Target: DNA-binding PadR family transcriptional regulator

Target sequence: MSLRHAPIGLLREGPASGYDLIQIFTASLGTVWPATRSQIYTEPARLADAGLVTVTARGPRGRKEYAPTATGLAELRRWLLATTPEAHPRSELLLRVFLLGGVTRGQVRDYLGWVRARAEEDVIALGILHDTIDWGDGETDLLLYGRLVLEFGRRLSELTRDWTDWATEQIIG

Starting binder: GLQDRIEETEKQLRIQLSIVFLSVITLPEYAEGNEKVEEASLKSAADAAEKAAALQKKLKALKAMQ

Predicted complex (target, then binder):
């Protein structure tokens, strides 16, 4: 995850403080990417020193609120359009599946059943998330592009679940 | 005033929606069976989605007063 570009993108949606960004990142990404609160809190000031964001106001209790500059938005566009995503070169799931000849058929079925159960939990949870949010008429970019991300997650979980059903059939017959 | 309440509600909504959508982007990494991480991320997304829905209703009510 890019600590540089994600804050610029979030601030493009509307002004926020370093404290607001800490709230977002720790609640969402803190489980998989343990950037420190200090790193997250200091990043807006580093971006301001680089001319990519600017202070727009003092919020409640004197907090600085930030927004991107024209240069910051150009850097975000450059990163989105002119660079490739960092590679994630392997799937631990698929490597483990490839190696399942090392266990019994009963153990393979148990493993595939566990994978299926987790995928089904994700399908259900993502469906509830979808049904909870009021999508309106696509009132904001956040709702528009967030819906794309949520739908990707739903389809990935459905694909995984459906694949395990097919894979289990290959073990039994 | 009313405009200030609208702007604060819009800010809080952006925060909660960002939590929902950023929590969801971590799901491909959960394919490796990290059950505790997956559960924590989906819980955060669910809590934020409920808050977002409430804020969406509040925002509609505030805007209707304009």
């Amino acid at each position: 995850m890019s600590l540089r570009h994600a804050p610029i993108g979030l601030l493009r949606e509307g002004p926020a403080s370093g404290y607001d960004l800490i709230q977002i990142f720790t609640a969402s990404l803190g489980t998989v990417w343990p950037a420190t609160r200090s790193q997250i809190y200091t990043e807006p000031a580093r971006l301001a020193d680089a001319g990519l964001v600017t202070v727009t106001a003092r919020g409640p209790r004197g907090r600085k609120e930030y927004a991107p500059t024209a240069t910051g938005l150009a850097e975000l566009r450059r990163w989105l359009l002119a660079t490739t995503p960092e590679a994630h070169p392997r799937s631990e799931l698929l490597l483990r599946v490839f190696l399942l000849g090392g266990v019994t058929r009963g153990q393979v079925r148990d493993y595939l059943g566990w994978v299926r159960a987790r995928a089904e939990e994700d399908v259900i949870a993502l469906g509830i998330l979808h049904d909870t949010i009021d999508w309106g008429d696509g009132e904001t970019d956040l709702l528009l592009y967030g819906r794309l991300v949520l739908e990707f997650g739903r389809r990935l979980s459905e694909l995984t679940r459906d694949w395990t059903d097919w894979a289990t059939e290959q073990i039994i017959g | 005033g009313l405009q200030d309440r609208i702007e604060e509600t819009e800010k809080q909504l952006r925060i909660q929606l960002s939590i929902v959508f950023l929590s969801v982007i971590t799901l491909p990494e959960y394919a490796e069976g990290n059950e505790k991480v997956e559960e924590a991320s989906l819980k955060s997304a669910a809590d934020a989605a409920e808050k977002a829905a409430a804020l969406q209703k509040k925002l509609k009510a505030l805007k209707a007063m304009q």

All structures here were computed rather than measured, so every effect on binding should be read as a prediction.

## Trial 1: Ala53Glu and Gln56Lys

The binder swaps Ala53Glu and Gln56Lys, both in helix 2, lowered predicted affinity. Lys56 kept the glutamine's hydrogen bond to the backbone of target Asp134 and added a salt bridge. Glu53 still lay against target Thr132 and reached the same backbone, but it brought a negative charge close to Asp134. That repulsion may have offset the salt bridge, and helix 1 also lost hydrophobic contacts. The starting binder remained the working design.

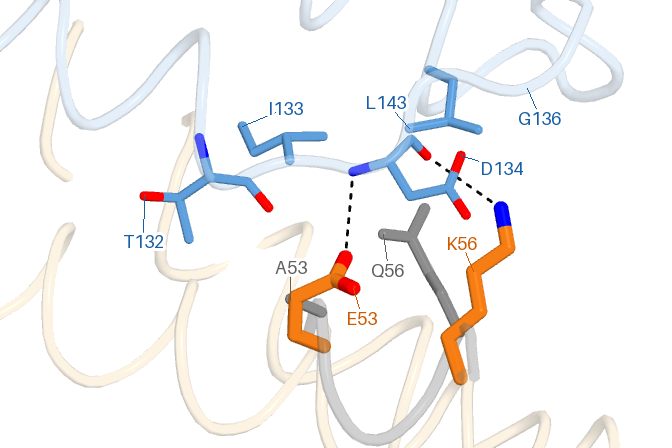
Gln56Lys and Ala53Glu near target Thr132, Ile133 and Asp134, with old side chains in gray, new ones in orange and target residues in blue. Dashes in these pictures mark polar contacts in a single prediction; some don't hold up in repeat predictions, and the text doesn't count them.

## Trial 2: Val24Ile and Gln56Tyr

Val24Ile with Gln56Tyr was predicted to be damaging. In helix 1, the longer Ile24 kept target Leu150 but traded Leu126 for Val149. Tyr56 rested on target Asp134 without the glutamine's backbone hydrogen bond. Either change could explain the result, and neither was kept.

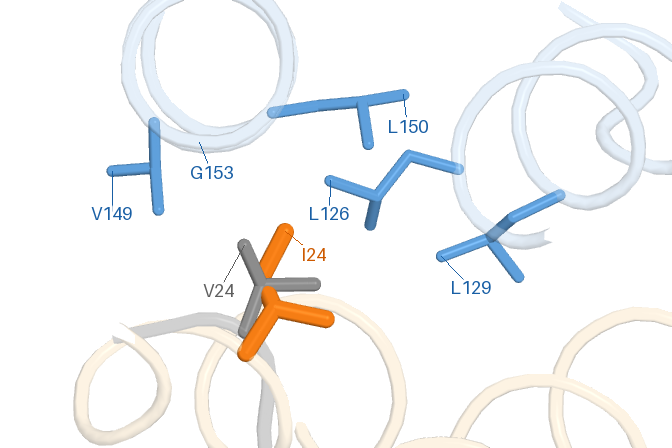
Val24Ile among target Leu126, Val149 and Leu150.

## Trial 3: Ser23His and Glu38His

Predicted affinity was higher with Ser23His and Glu38His. In helix 2, Glu38 had formed a salt bridge with target Arg118 while sitting close to the like charge of Asp122. His38 hydrogen-bonded to both, plausibly because a neutral ring that can donate and accept hydrogen bonds suits a patch of mixed charge.

In helix 1, His23 kept the serine's contact with target Ser28, reached Thr31 and hydrogen-bonded to the backbone of Ala27. The trial could not apportion the gain between the histidines. Both entered the working design.

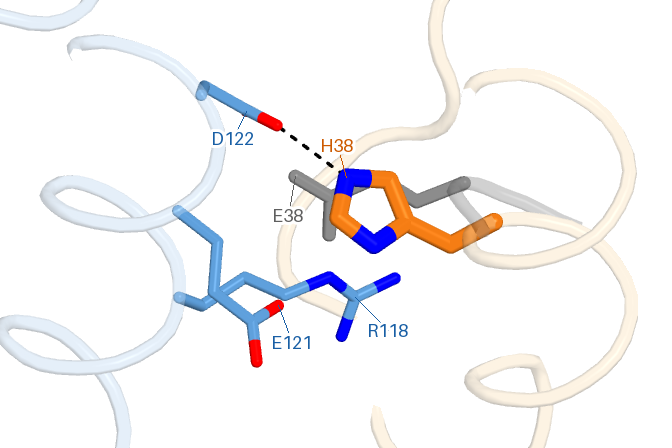
Glu38His beside target Arg118, Glu121 and Asp122.

## Trial 4: Leu22Val, Ile25Thr and Asn34Phe

Together, Leu22Val, Ile25Thr and Asn34Phe gave lower predicted affinity. Val22 exchanged the leucine's contact with target Phe25 for one with Ile24, and Thr25 only grazed target Val149, where isoleucine had packed. Position 34, in the binder's loop, had no stable partner before or after. Shortening two hydrophobic side chains in helix 1 probably loosened the fit, and the swaps were dropped.

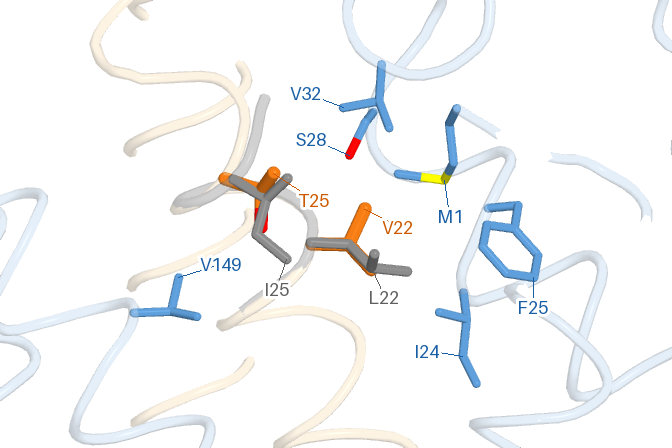
Leu22Val and Ile25Thr with target Ile24, Phe25, Ser28 and Val149.

## Trial 5: Ala31Asp and Ala45Tyr

Predicted affinity fell sharply with Ala31Asp and Ala45Tyr. Loop position 31 was marginal to the interface in both forms. In helix 2, Ala45 had touched target Leu129, and the tyrosine spread over Ala125 and Leu126 as well. However, binder Ile25 lost target Val149, and binder His38 lost its hydrogen bond to target Arg118. The ring may have been too large for the space, disturbing contacts elsewhere. The working design was unchanged.

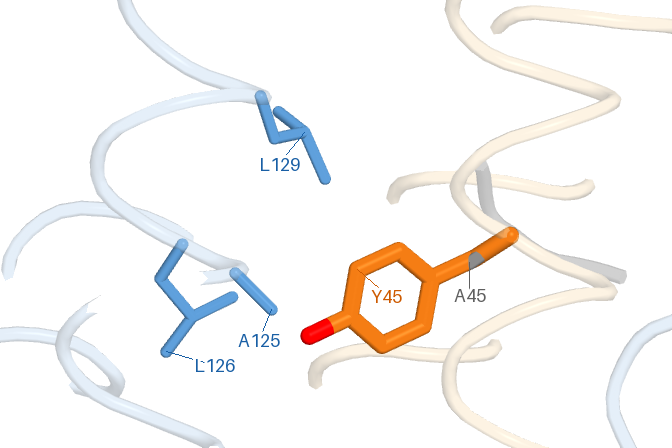
Ala45Tyr against target Ala125, Leu126 and Leu129.

## Trial 6: Ser18Leu, Ile25Tyr and Leu42Arg

The combination of Ser18Leu, Ile25Tyr and Leu42Arg was predicted to be damaging. Leu18 added target Leu10 and Leu142 to the serine's contact with Ile24, and Arg42 formed salt bridges with target Glu121 and Asp122. Against these apparent gains, Tyr25 left target Val149 for Val32, and binder His23 lost its backbone hydrogen bond. As in trials 4 and 5, weaker contact with Val149 accompanied a poorer prediction, though no swap was isolated. None was kept.

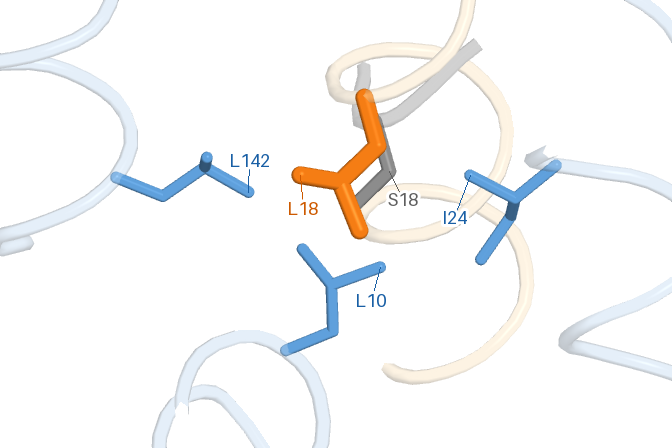
Ser18Leu near target Leu10, Ile24 and Leu142.

## Trial 7: Arg14Trp, Ala31Phe and His38Asp

Arg14Trp, Ala31Phe and His38Asp left predicted affinity much lower. In helix 1, Arg14 had lain along target Glu13, Gly14 and Leu142 and hydrogen-bonded to the backbone of Pro15. Tryptophan lost that bond and shifted toward target Leu10, Ala16 and Ile24. Asp38 made a salt bridge with target Arg118 but gave up the hydrogen bond to Asp122. Phe31 found target Ala119 and Thr160, yet the new packing apparently could not make up for the lost polar contacts. The set was discarded.

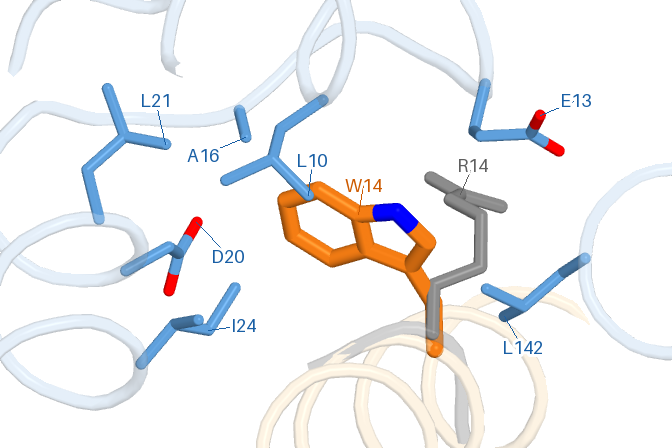
Arg14Trp with target Leu10, Glu13, Ala16 and Ile24.

## Trial 8: Ile19Leu, Phe21Tyr and Leu42Val

Predicted affinity was lower after Ile19Leu, Phe21Tyr and Leu42Val. Phe21 had occupied a hydrophobic site formed by target Ile133, Trp135, Leu142 and Gly146. Tyrosine gained a hydrogen bond to the Leu142 backbone but lost Ile133. Leu19 no longer reached target Ala27, and the shorter Val42 only brushed target Ala125. Each swap looked conservative, but each gave up some packing, and those losses may have added up. The working design stayed as it was.

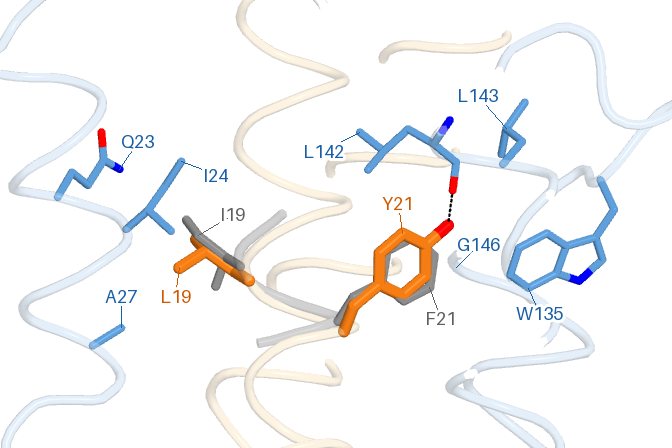
Phe21Tyr and Ile19Leu with target Ile24, Ala27, Trp135 and Leu142.

## Trial 9: Ile15Val and Glu32Asp

Ile15Val and Glu32Asp were predicted to be tolerated, with little net change. Val15, in helix 1, still packed against target Asp20 and Ile24 and also touched Gln23. In the loop, Asp32 lost the glutamate's salt bridge with target Arg96 and sat near the like charge of Glu92. This suggested that the bridge contributed little, unless the valine compensated for it. The pair was not carried forward.

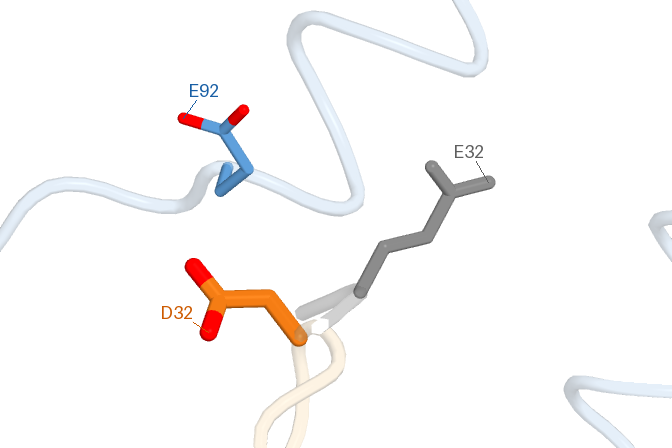
Glu32Asp near target Glu92, with the old binder laid onto the new pose.

## Trial 10: Ala31Gly and Glu50Gln

Predicted affinity hardly moved with Ala31Gly and Glu50Gln. Loop position 31 only skimmed the target in either form, and position 50 in helix 2 remained at the fringe of target Thr132. Removing a methyl group and a charge at such peripheral sites presumably changed little. Neither swap was adopted.

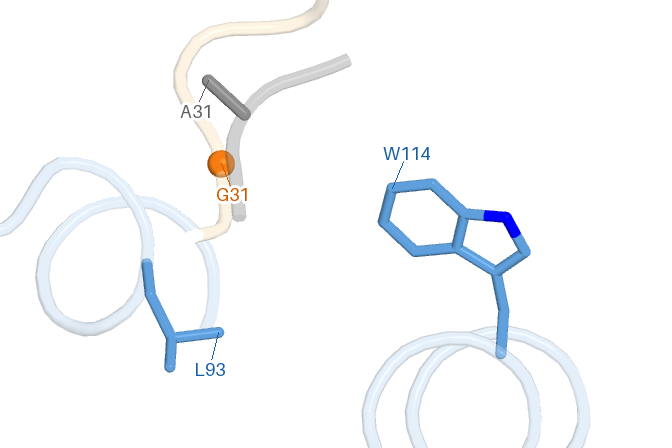
Ala31Gly near target Leu93 and Trp114.

## Trial 11: His38Asn and Ser44Tyr

His38Asn with Ser44Tyr was predicted to be damaging. The shorter Asn38 lost the histidine's hydrogen bonds to target Arg118 and Asp122. Further along helix 2, Ser44 had hydrogen-bonded to the backbone of target Ala27, which Tyr44 merely grazed. Both new residues could form hydrogen bonds in principle, but their reach seemed unsuited to these partners. The working design kept His38 and Ser44.

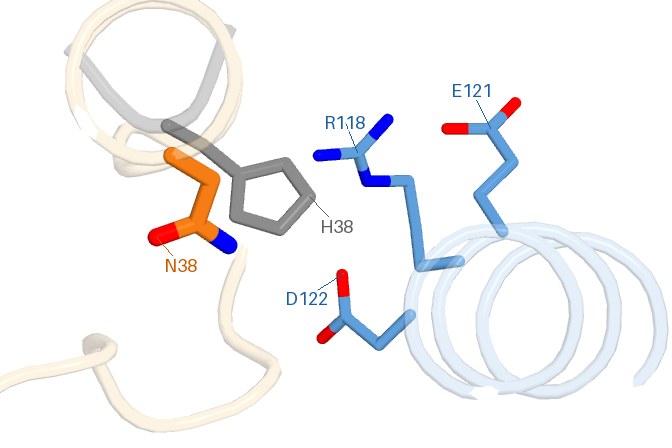
His38Asn beside target Arg118, Glu121 and Asp122.

## Trial 12: Ser18Glu and Ala49Tyr

A large drop in predicted affinity followed Ser18Glu and Ala49Tyr. Glu18 placed a charge among target Leu10, Ile24 and Leu142, where shedding water would be costly. Leucine at this position had also been part of a poorer design, so size might matter as well as charge.

In helix 2, Tyr49 extended the alanine's contact with target Thr132 to Leu129 and Ile133 and added a backbone hydrogen bond. Meanwhile, binder Leu17 lost target Ile133 and Leu143, suggesting that the added bulk displaced existing packing. Both swaps were dropped.

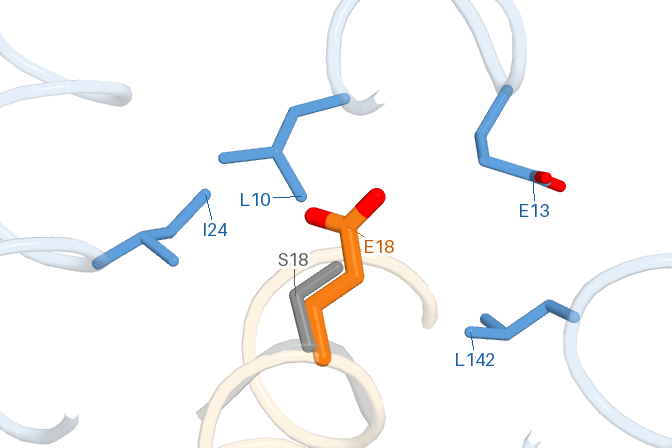
Ser18Glu among target Leu10, Ile24 and Leu142.

## Trial 13: Lys11Arg and Tyr30Glu

With Lys11Arg and Tyr30Glu, predicted affinity was about the same. In helix 1, Lys11 had formed salt bridges with target Asp20 and Glu65. Arginine retained only the one with Asp20, so a positive charge beside that residue may have been enough. Tyr30 had made only glancing contacts, and Glu30 settled against target Val32. The working design did not change.

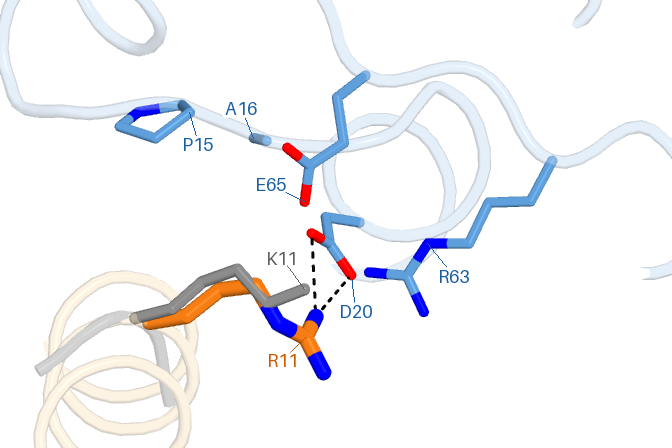
Lys11Arg near target Asp20, Arg63 and Glu65.

## Trial 14: Arg14Lys and Thr26Phe

The swaps Arg14Lys and Thr26Phe were predicted to be tolerated, without a clear gain. Lys14 kept target Leu142 and hydrogen-bonded to the backbone of Gly14 instead of Pro15. Unlike tryptophan, it seemed to preserve the arginine's role as a long, flexible donor to this target loop. Phe26, in helix 1, traded target Val32 for Met1 and Leu29. Neither was retained.

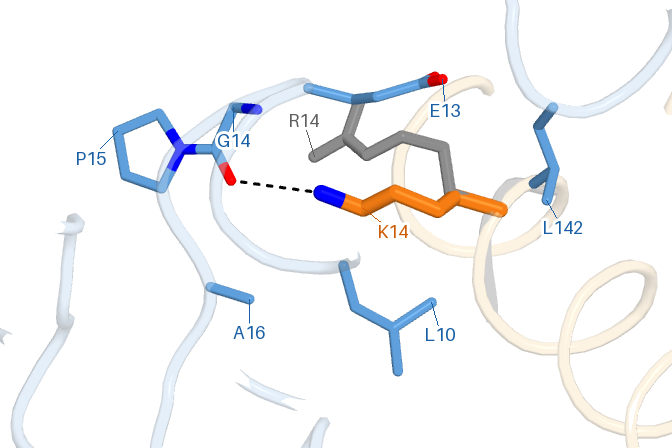
Arg14Lys with target Gly14, Pro15 and Leu142.

## Trial 15: Arg14Asp, Ile15Tyr and Leu17Phe

Arg14Asp, Ile15Tyr and Leu17Phe lowered predicted affinity. Tyr15 and Phe17 kept the partners of the residues they replaced, with Phe17 still against target Ile133, Leu142 and Leu143. Asp14 retained only target Leu142 and lost the backbone hydrogen bond. Nearby, binder Lys11 lost its salt bridges. The charge reversal beside an acidic stretch of the target was a plausible cause, although the larger rings could have contributed. The set was rejected.

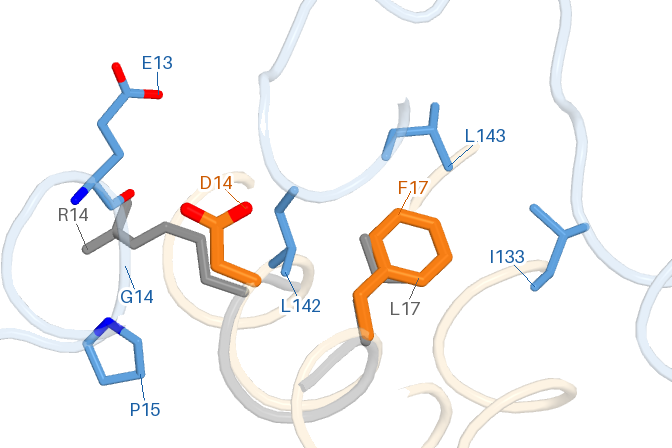
Arg14Asp and Leu17Phe with target Glu13, Pro15, Ile133 and Leu142.

## Trial 16: Ala31Gly and Glu35Arg

Ala31Gly and Glu35Arg made little difference to predicted affinity. Gly31 again stayed peripheral. At the start of helix 2, Glu35 had been close to the like charge of target Glu121. Arginine turned this into a salt bridge but now approached the positive target Arg118. On this mixed patch, reversing the charge probably exchanged one repulsion for another. The working design was left alone.

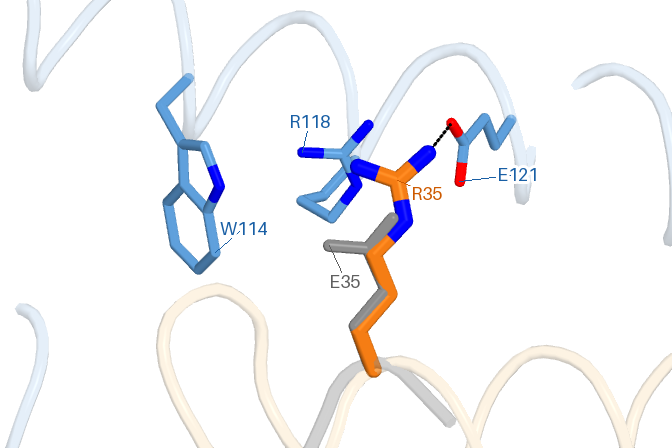
Glu35Arg near target Trp114, Arg118 and Glu121.

## Trial 17: Lys11Tyr, Arg14Asp and Gln56Leu

Lys11Tyr, Arg14Asp and Gln56Leu were predicted to be strongly damaging. Tyr11 hydrogen-bonded to target Asp20 but could not replace the lysine's salt bridges. Asp14 again lost the bond to the backbone of target Pro15, and Leu56 touched target Asp134 without bonding to its backbone. Polar anchors were thus weakened at both the helix 1 and helix 2 sites, which may explain the size of the loss. None of the swaps was kept.

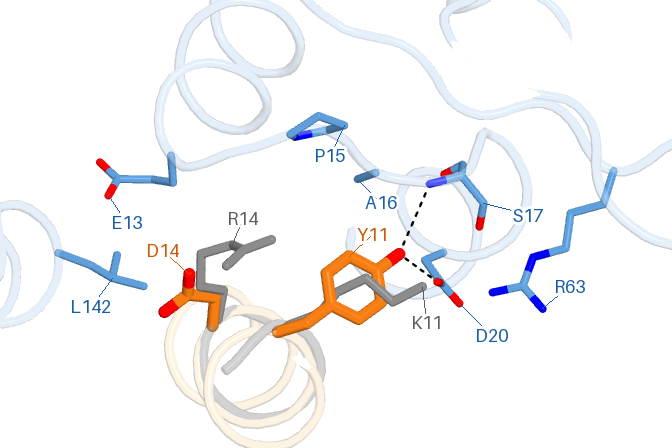
Lys11Tyr and Arg14Asp with target Glu13, Pro15, Ala16 and Asp20.

## Trial 18: Ile15Val, His23Ser and Pro28Leu

Ile15Val, His23Ser and Pro28Leu were predicted to be advantageous. Val15 made the same contacts as in trial 9. Restoring Ser23 gave up the histidine's bond to target Ala27, while binder Thr26 gained a hydrogen bond to the backbone of target Ser28 and binder Val24 regained target Leu126.

Late in helix 1, Pro28 had lacked a stable partner in the working design, whereas Leu28 packed on target Gly153. A glycine leaves room for a larger neighbor, and leucine generally suits a helix better than proline. These were plausible benefits, but no trial tested Leu28 alone. All three swaps were carried forward.

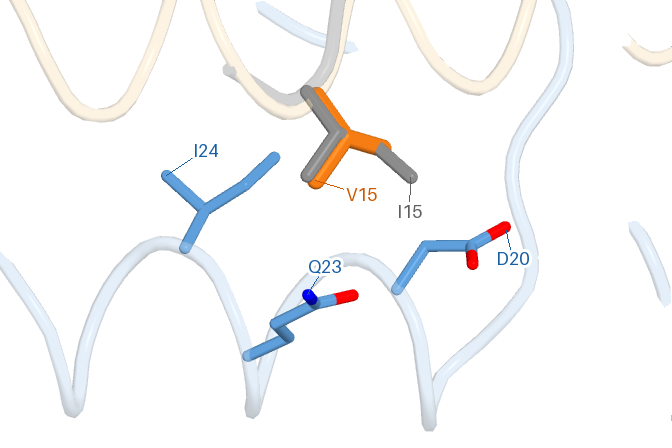
Ile15Val with target Asp20, Gln23 and Ile24.

## What the predictions favor

Trial 18 gave the best design overall. It differed from the start by Ile15Val, Pro28Leu and Glu38His, and had higher predicted affinity and a confidently modeled interface.

Final binder: GLQDRIEETEKQLRVQLSIVFLSVITLLEYAEGNEKVHEASLKSAADAAEKAAALQKKLKALKAMQ

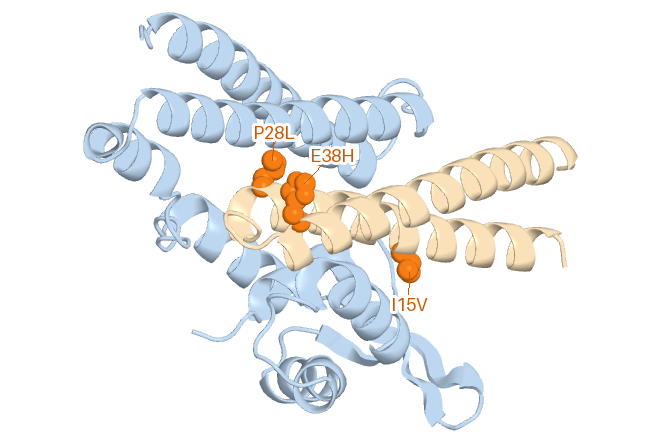
The whole final complex, with the target in pale blue, the binder in pale orange and side chains that differ from the start as orange spheres.

Because every trial combined swaps, preferences at single positions remained inferences. The predictions favored a hydrophobic face on binder helix 1, with Leu17 and Phe21 against the target site around Ile133 and Leu142, Ile19 against target Ile24 and Ala27, and Val24, Ile25 and Leu28 along target Leu150, Val149 and Gly153. Leucines at binder positions 22 and 42 extended this packing.

Around that core, they favored long, positive side chains at binder positions 11 and 14, facing target Asp20 and the loop around Pro15. Histidine at 38 suited the target's Arg118 and Asp122, while binder Ser44 and Gln56 supplied hydrogen bonds to the backbone of target Ala27 and Asp134. Binder positions 30, 32, 35 and 50 appeared more forgiving.

The predictions argued against bulk at the small binder residues Ser18, Ala45 and Ala49, against acidic side chains at 14, 18, 38 and 53, and against shortening the leucines or replacing Ile25. They favored keeping the core closely fitted and the polar anchors intact, since new contacts often came at the expense of existing ones.